Substitutions in a minibinder against a GIN domain protein

The target is a putative auto-transporter adhesin head GIN domain-containing protein from Alphaproteobacteria.

Target sequence: MRLPVIMIGLGAAMAAGAAHAQSVEIKDAVVRVTVIPEARSDIKVEFLSTHPKLPVQVRQVGDKVVVDGGLNRKIRSCEGDGVRASVHVAGVGSIAYANMPQVVIRTPRDVNLDSGGAVFGTVGKSASLALSNAGCGDWTIANVAGQLKLNEAGSGDTYVGSVGRASLRVAGSGDIKTQAVKGPMDVNMAGSGDVWVGTLEGPLDVKIAGSGDVKVASGRVAAMTVSVAGSGGVVVDGAADSLKARIAGSGDVKVKAVKGAVSKAVLGSGDVVIG

Starting binder: MDPVDEYKEKMKKFVELLREYFKTKDEKKKKELEEYAEKHGFEKFYKDLFKVLSSMSPEKAEEGFEEILSMLS

The predicted pose of the binder on its target:
């Protein structure tokens, strides 16, 4: 809505000024990405290297910066992991990690990213991060002071430092490894991926459909709620204030100690084990 | 649609096909669900659920299906 202001000429144009993008979408791309959160209000994209058969276009669409690889339905398979990955692209051939185009994205400290294709990224320290990763690329994420929201779909792996709280959604076979969660953590998993957490200090809510596992290696867990359908499991090598566990299948829930109430319902051959 | 939600919808459809087989014991339905499981990579999930639910009474199996579907919603 700019019409009333425009009639004062240059003043109207200044009042209508450029809207800053709020998020980044990386779509249909084979690309290496470095995301640098910093004290800024806009998003800037810089190319460090290019590949002549993998042109990458950058445009703004509404409040999004779109990094478009143009490879809709052309990314056939991914092999290897991390720096040893290679990606087969129809009409192009096999692209090694070392030869992928490289992009730097400077963002505000509250980071919002959607990623699709074979995208291999890093994110520097942030105030908050929402990341959706679809496909086979891997992400390495430094500390997140506040909330991490992570949607992992496909086979990509994600590594994370310390976060203030975490909401993790996993579909497929990709893994998430987080050094520490200093508040609430909820995990919703479908498929066979795994989630590992070094230290958790807060409540834990886990829902698993399939055979994936969640492990908390240490910490003081507050209320713990677990639902498992299938053969996946949850292991907390630490104490919880309370436990509510529901299992339909052969999966297990193991907790080192529970200080308060325990409620369990098991349908099938699964177990809930304390101690 | 969010790719995570898309995956969960496929898994939900698989569970509905399994539930239908348990109601009807129709071998054509069993073949259909096995093909769906293979297509979407749900073979292990199929084997796990089939084993557990087959050992239950129809009433308990139905409770199991309701629990599983609620987790996928």
């Amino acid at each position: 809505m700019r019409l009333p202001v425009i009639m004062i000429g240059l003043g109207a144009a200044m009042a209508a000024g450029a809207a800053h993008a709020q998020s980044v979408e990386i779509k249909d791309a084979v690309v290496r990405v470095t995301v640098i959160p910093e004290a800024r209000s806009d998003i800037k994209v810089e190319f460090l290297s290019t590949h002549p058969k993998l042109p990458v276009q950058v445009r703004q669409v509404g409040d999004k910066v779109v990094v478009d690889g143009g490879l809709n339905r052309k990314i056939r398979s991914c092999e290897g992991d991390g720096v040893r990955a290679s990606v087969h692209v129809a009409g192009v051939g096999s692209i090694a990690y070392a030869n992928m185009p490289q992009v730097v994205i400077r963002t505000p400290r509250d980071v919002n990213l959607d990623s699709g294709g074979a995208v291999f990224g890093t994110v520097g320290k942030s105030a908050s991060l929402a990341l959706s990763n679809a496909g086979c690329g891997d992400w390495t994420i430094a500390n997140v002071a506040g909330q991490l929201k992570l949607n992992e779909a496909g086979s990509g792996d994600t590594y994370v430092g310390s976060v203030g709280r975490a909401s993790l959604r996993v579909a497929g076979s990709g893994d998430i490894k987080t050094q520490a969660v200093k508040g609430p953590m909820d995990v919703n998993m479908a498929g066979s991926g795994d989630v590992w957490v070094g230290t958790l200090e807060g409540p834990l809510d886990v829902k698993i459909a399939g055979s994936g596992d969640v492990k908390v290696a240490s910490g003081r867990v507050a209320a713990m709620t677990v639902s498992v359908a299938g053969s996946g499991g949850v292991v907390v090598d630490g104490a919880a204030d309370s436990l509510k566990a529901r299992i339909a299948g052969s999966g297990d829930v193991k907790v080192k100690a529970v200080k308060g109430a325990v409620s369990k319902a098991v349908l099938g051959s699964g177990d809930v084990v304390i101690g | 649609m969010d790719p995570v939600d898309e995956y969960k919808e496929k898994m939900k459809k698989f569970v509905e096909l399994l539930r239908e087989y348990f109601k009807t014991k129709d071998e054509k339905k069993k073949k259909e669900l096995e093909e769906y499981a293979e297509k979407h990579g749900f073979e292990k999930f199929y084997k796990d659920l089939f084993k557990v639910l087959s050992s239950m009474s129809p009433e308990k199996a139905e409770e199991g299906f309701e629990e599983i579907l609620s987790m996928l919603s």

Nothing here has been tested at the bench, so all structures and all changes in binding are computed predictions.

Round 1. With E67R and I68F, predicted affinity decreases, and the model cannot place the binder with confidence. Both positions are in binder helix 4, where Glu67 forms a salt bridge with target Arg246 and Ile68 rests on target Ala229 and Ala248. Arginine would turn that attraction into a meeting of like charges, and phenylalanine may be too bulky for the space over the alanines. Either could be responsible. The starting design remains the reference.

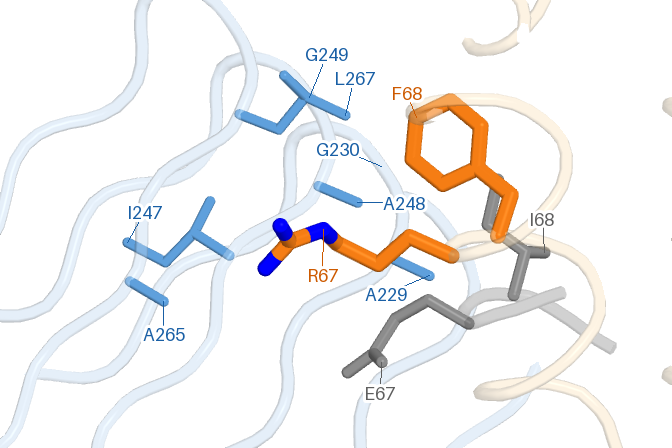
I68F and E67R near target Ala229, Ala248 and Leu267, with old side chains in gray, new ones in orange and target residues in blue. Each close-up shows one of several predicted models, with close polar atoms joined by dashes; a bond that most other predictions lack is treated as absent in the text.

Round 2. L18M and D48V together are predicted to improve binding. Binder position 18, in helix 1, has no consistent target contact as either residue. In helix 3, Asp48 gives up a hydrogen bond to target Ser231, and Val48 lies against target Gly249. Glycine leaves the backbone exposed, which plausibly suits a compact nonpolar neighbor better than a charge.

The binder also shifts. Its Pro3 moves from target Ala134 to Ala153, Val4 gains target Val170, Tyr7 gains target Ala209, and Asp2 and Val4 both leave target Asn151. The benefit may therefore come partly from the new placement. This variant becomes the reference.

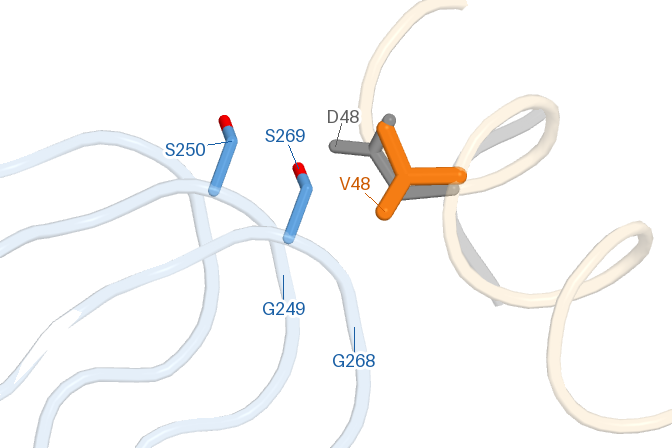
D48V beside target Gly249, Ser250, Gly268 and Ser269, with the old binder laid onto the new pose.

Round 3. The substitutions are D5E, F45D and G64S, and computed binding goes down sharply, leaving no reliable bound structure. In the reference, binder Asp5 pairs with target Arg169, Phe45 covers target Ala229 and Gly230, and Gly64 only grazes target Leu267. F45D is my main suspect, since it replaces a broad hydrophobic ring with a charge that is costly to bury. D5E keeps its charge and G64S adds little bulk, although neither can be cleared. None is kept.

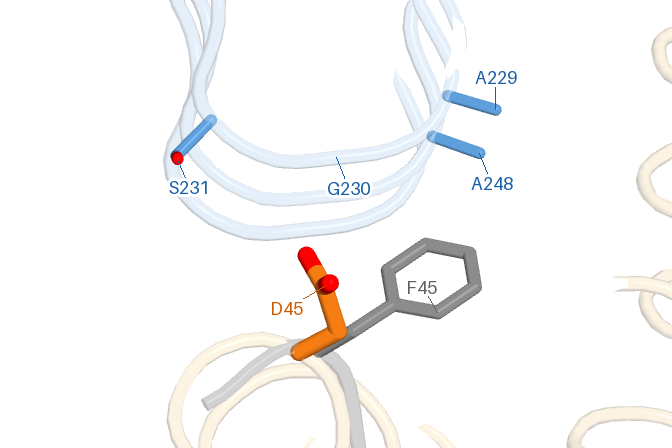
F45D next to target Ala229, Gly230, Ser231 and Ala248.

Round 4. Combining V4I with L72E is predicted to be very harmful, and the binder's position becomes uncertain. Val4, early in binder helix 1, normally nestles among target Arg169, Val170, Ala171, Asn188 and Ala190, where an extra carbon might crowd it. Binder Leu72 lightly brushes target Ala209 and Ala229, which offer a glutamate no charge partner. Losing the leucine could also loosen the binder's own packing. The reference stays as it is.

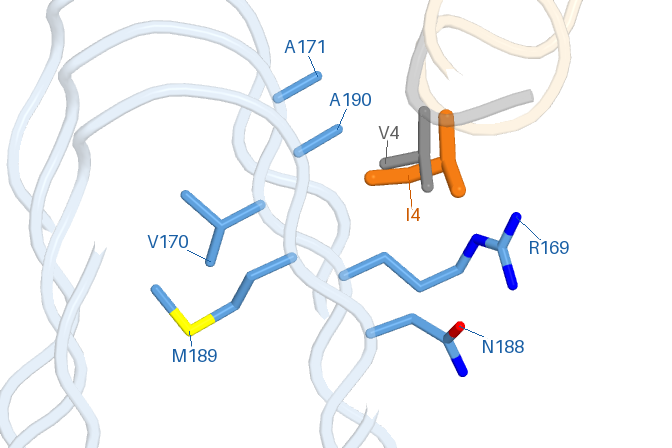
V4I among target Arg169, Val170, Ala171, Asn188 and Ala190.

Round 5. V4I, L53F and I68L come next, and predicted affinity decreases. Binder Ile4 meets the same target residues as valine, so isoleucine can be accommodated, which points toward L72E as the larger problem in round 4. Binder position 53 keeps its contact with target Leu267 as phenylalanine.

The visible losses are at binder position 68 and at Val52. Ile68 sits against target Ala248 and Leu267, whereas Leu68 only skims Ala229 and Ala248, and Val52 loses target Gly268. Looser packing is a reasonable explanation, and the set is dropped.

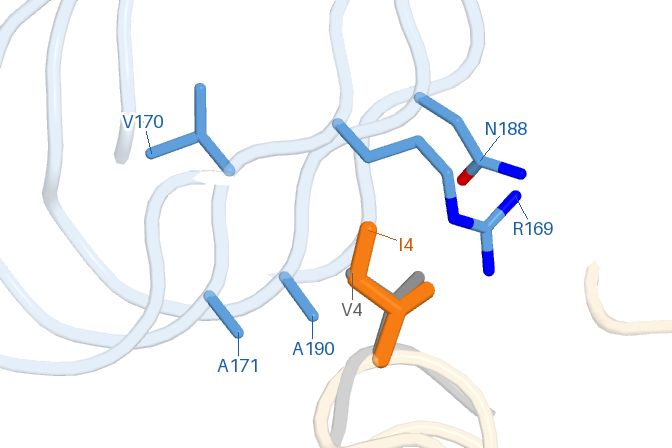
V4I with target Arg169, Val170, Ala171, Asn188 and Ala190 around it.

Round 6. With G64R, I68V and L69Y, all in binder helix 4, computed binding goes up. Arg64 lies against target Leu267, which glycine hardly reached, presumably using the nonpolar stretch of its side chain. The smaller Val68 keeps target Ala248 and lets go of Leu267. Position 69 makes no lasting target contact before or after.

In binder helix 3, Phe45 gains target Ala248 and Val48 gains target Gly268, so the helices may be settling more closely onto the surface. Binder Glu67 loses its salt bridge to target Arg246, which suggests that this pair is dispensable. No single substitution can take the credit, and all three enter the reference.

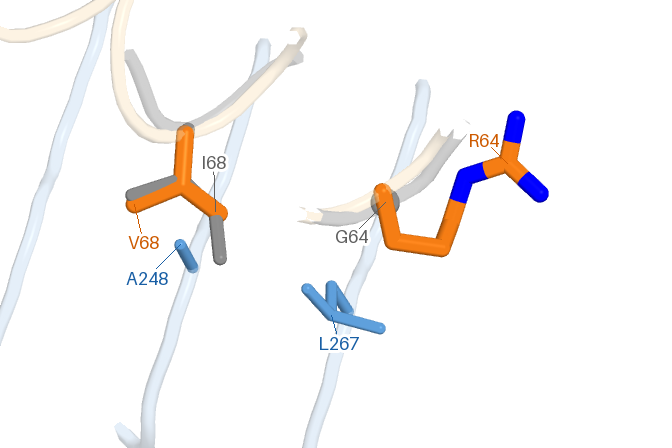
I68V and G64R beside target Ala248 and Leu267.

Round 7. H40N plus F45L is predicted to impair binding. Binder position 40, in helix 2, stays out of the interface with either side chain. Phe45 spreads across target Ala229, Gly230, Ala248 and Gly249, while leucine loses Ala229 and makes only glancing contact with the rest. Binder Val52 also slips off target Gly268. Since leucine is itself hydrophobic, I infer that this flat patch needs the breadth of the ring as well. The pair is discarded.

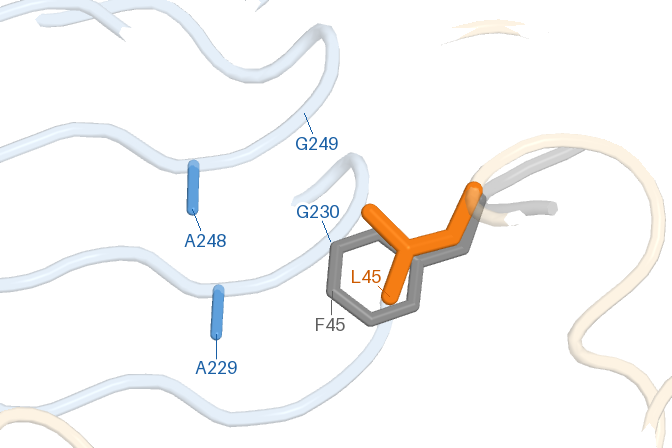
F45L over target Ala229, Gly230, Ala248 and Gly249.

Round 8. After D2Q and L49Y, predicted affinity decreases steeply and no dependable docking emerges. Asp2, in the binder's opening loop, forms a salt bridge with target Arg169 that neutral glutamine cannot reproduce. Leu49, in binder helix 3, fits against target Ala248 and Leu267, where tyrosine would add both bulk and a hydroxyl in nonpolar surroundings. Their separate effects are unknown, and the reference keeps both original residues.

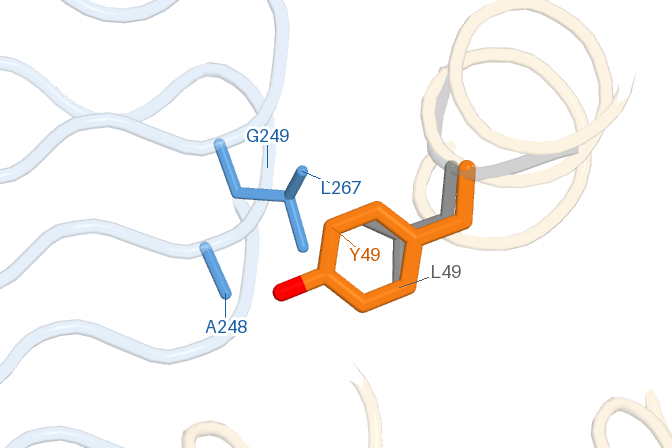
L49Y near target Ala248, Gly249 and Leu267, with the variant laid onto the earlier design's pose.

Round 9. Y7R, R64W and M71L are predicted to be strongly harmful as a group, and the model settles on no trustworthy complex. Binder Tyr7 covers target Ala190, Gly191, Ala209 and Gly210, another flat patch with nothing to balance an arginine's charge. Binder Met71 stretches along target Val228, Arg246, Ile247 and Ala248, a fit that shorter, branched leucine may not match. Tryptophan at position 64 would set a rigid ring where flexible arginine meets target Leu267. Any of these could matter, and none goes forward.

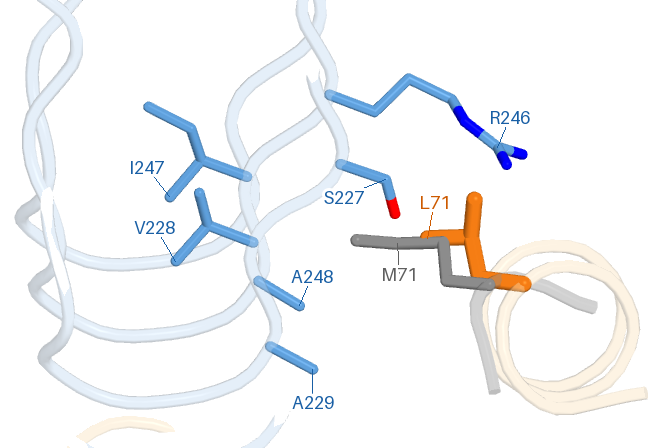
M71L by target Val228, Arg246, Ile247 and Ala248, with the variant laid onto the earlier design's pose.

Round 10. V15I, K23R and S70E go in together, and the set is predicted to be helpful. Binder positions 15 and 23, both in helix 1, remain clear of the target. In helix 4, the hydrogen bond from Ser70 to target Arg246 becomes a salt bridge from Glu70, giving that arginine an acidic partner again. This is the likeliest source of the gain, though the other two may act through the binder's fold. The reference now carries all three.

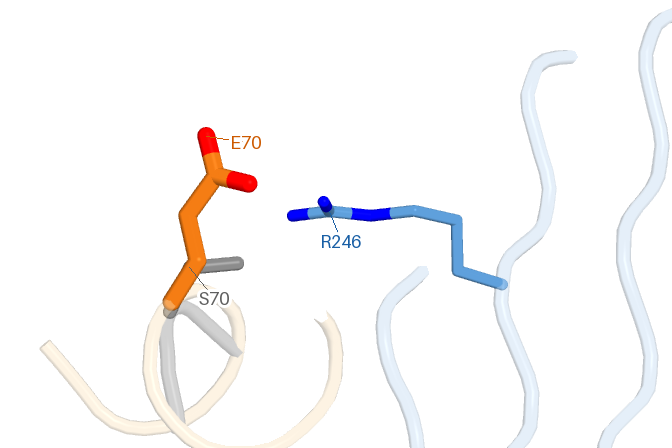
S70E alongside target Arg246.

Round 11. For V48A, V52I and E70K, computed binding goes down. Binder Val48 touches target Gly249 and Gly268, but alanine reaches only Gly249. Binder Ile52 keeps target Leu267 and misses Gly268, which valine contacts. Lys70 abandons the salt bridge with target Arg246 and finds no stable replacement, as expected for a like charge. Each substitution gives something up, so the loss may be shared, and the reference is unchanged.

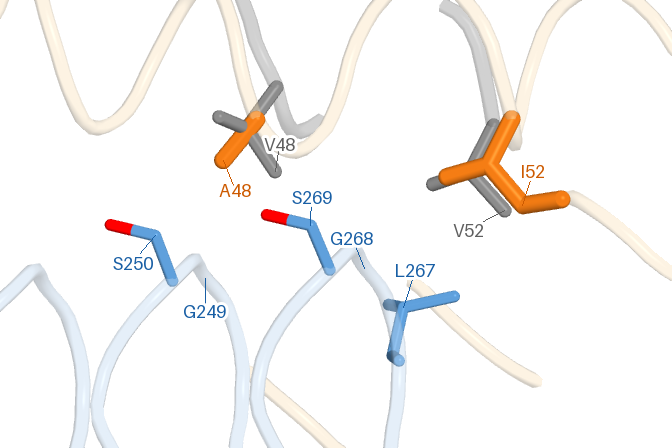
V48A and V52I near target Gly249, Leu267 and Gly268.

Round 12. D2E, F45I and L72M are predicted to impair binding severely, with no convincing placement of the binder. Glutamate keeps the charge that binder Asp2 offers target Arg169 but changes its reach, and methionine keeps the nonpolar character of binder Leu72, which rests on target Ala229. F45I removes the ring from the patch around target Gly230 and Gly249. Given rounds 3 and 7, I suspect that substitution most, though it is never tested alone. All three are set aside.

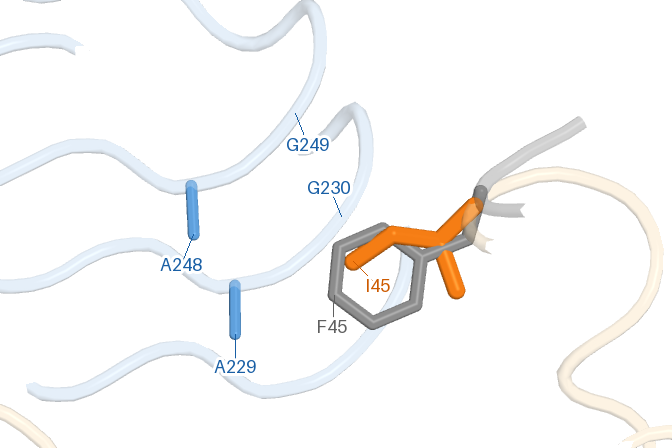
F45I facing target Ala229, Gly230, Ala248 and Gly249.

Round 13. With E6A and F42W, predicted affinity increases. Neither binder position, 6 in helix 1 or 42 in helix 3, holds a persistent contact with the target before or after, so the contacts do not explain the result. Alanine favors helices and tryptophan might fill out the binder's interior, but both ideas are guesses. The pair joins the reference.

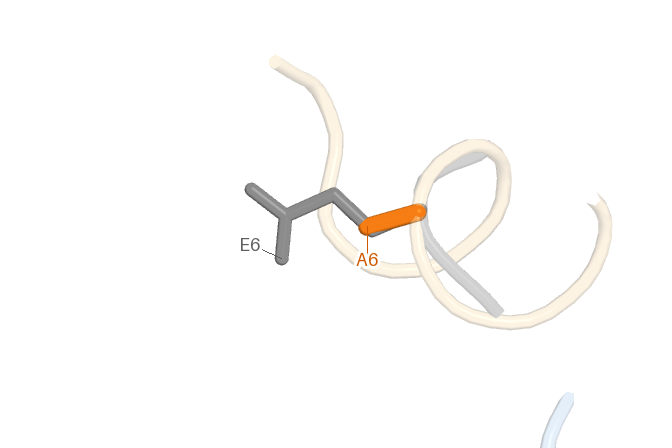
E6A, with no target residue close enough to be drawn.

Round 14. Pairing P3S with V52I makes computed binding go down by a wide margin. Binder Pro3 sits against target Ala153, whereas serine only just reaches Ala153 and Ala171. Proline offers a nonpolar ring and may also steady the start of helix 1. As in round 11, binder Ile52 holds target Leu267 but loses Gly268. Binder Leu72 gains contact with target Ala229, evidently too little to compensate. Neither substitution is retained.

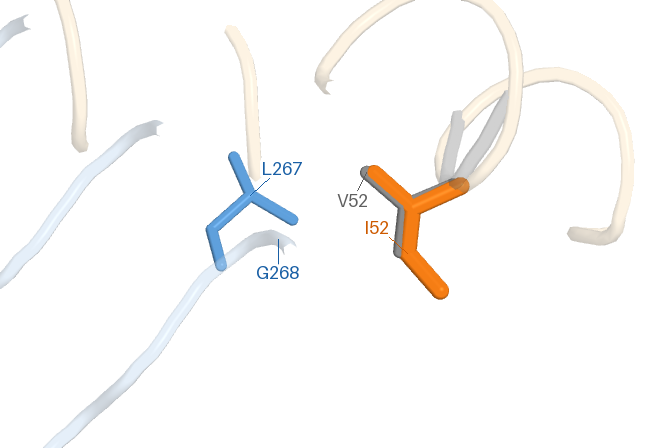
V52I next to target Leu267 and Gly268.

Round 15. P3I, Y7W and E70M are predicted to be highly harmful together, and the bound arrangement is left in doubt. Isoleucine removes binder Pro3's ring from target Ala153. Tryptophan is aromatic, but may be too large for Tyr7's place over target Ala190, Gly191, Ala209 and Gly210. Binder Glu70 has only a marginal contact with target Arg246 in the current reference, so I lean toward the helix 1 changes as the cause. The reference is kept.

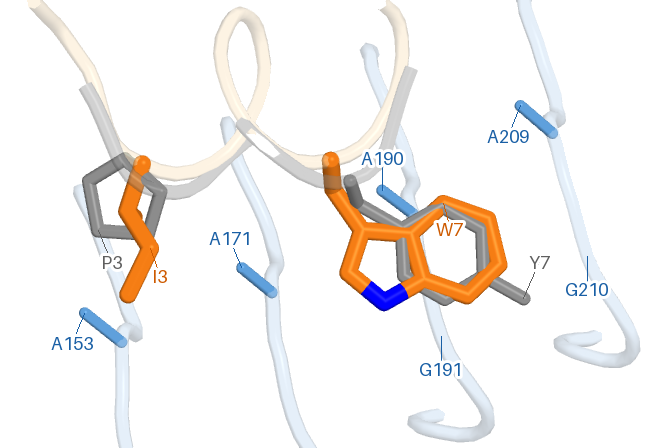
Y7W and P3I near target Ala153, Ala171, Ala190, Gly191, Ala209 and Gly210.

Round 16. K10R, K25L and E38K are predicted to be harmless, leaving computed binding about the same. These binder positions lie in helix 1, the following loop and helix 2, and none engages the target consistently as either residue. That plausibly explains why even a charge reversal is tolerated. With nothing gained, they are not carried forward.

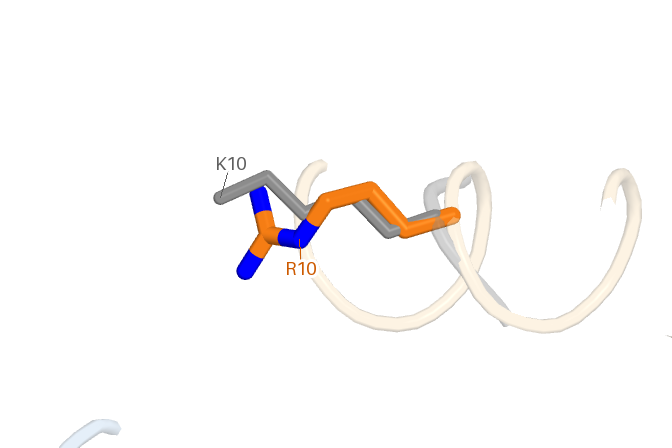
K10R, with no target residue near enough to appear.

The best design is the one from round 13, which has a confidently modelled interface and is predicted to bind far better than the start. It carries E6A, V15I, L18M, K23R, F42W, D48V, G64R, I68V, L69Y and S70E.

Final binder: MDPVDAYKEKMKKFIELMREYFRTKDEKKKKELEEYAEKHGWEKFYKVLFKVLSSMSPEKAEERFEEVYEMLS

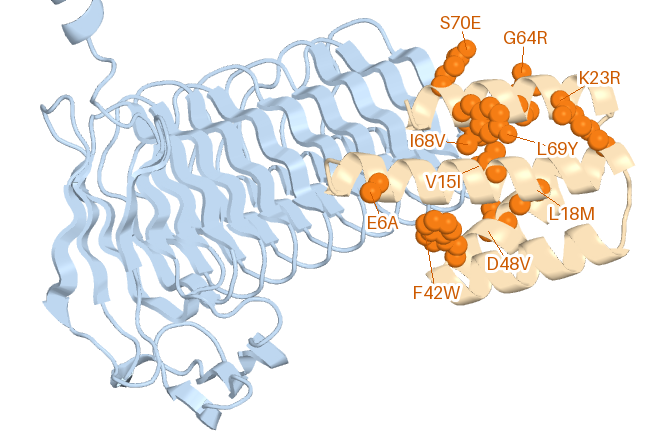
The whole final complex, with the target in pale blue, the binder in pale orange and side chains that differ from the start as orange spheres.

The predictions favor a binder that closely covers this target's flat, alanine- and glycine-rich face, although each position's role is inferred from grouped substitutions. Aromatic rings suit the flat patches, with binder Tyr7 over target Ala190, Gly191, Ala209 and Gly210, and Phe45 over target Ala229, Gly230 and Gly249. Around target Ala248, Gly249, Leu267 and Gly268, the preferred binder residues are valines at 48, 52 and 68, leucines at 49 and 53, and the long Arg64. Flexible binder Met71 follows the strands at target Val228 and Ile247.

At the binder's N-terminal end, the models favor Pro3 on target Ala153, compact Val4 on target Ala171, and Asp2 and Asp5 paired with target Arg169. Binder Lys8, hydrogen-bonded to target Asn188, and Met11, on target Ala209, are never varied. An acidic residue near target Arg246 looks useful, though the Glu70 salt bridge is not a firm feature of the final model.

The predictions argue against positive charge facing target Arg246, charged residues on the nonpolar patches, losing the ring at binder position 3 or 45, and extra bulk at 7, 49, 52 or 68.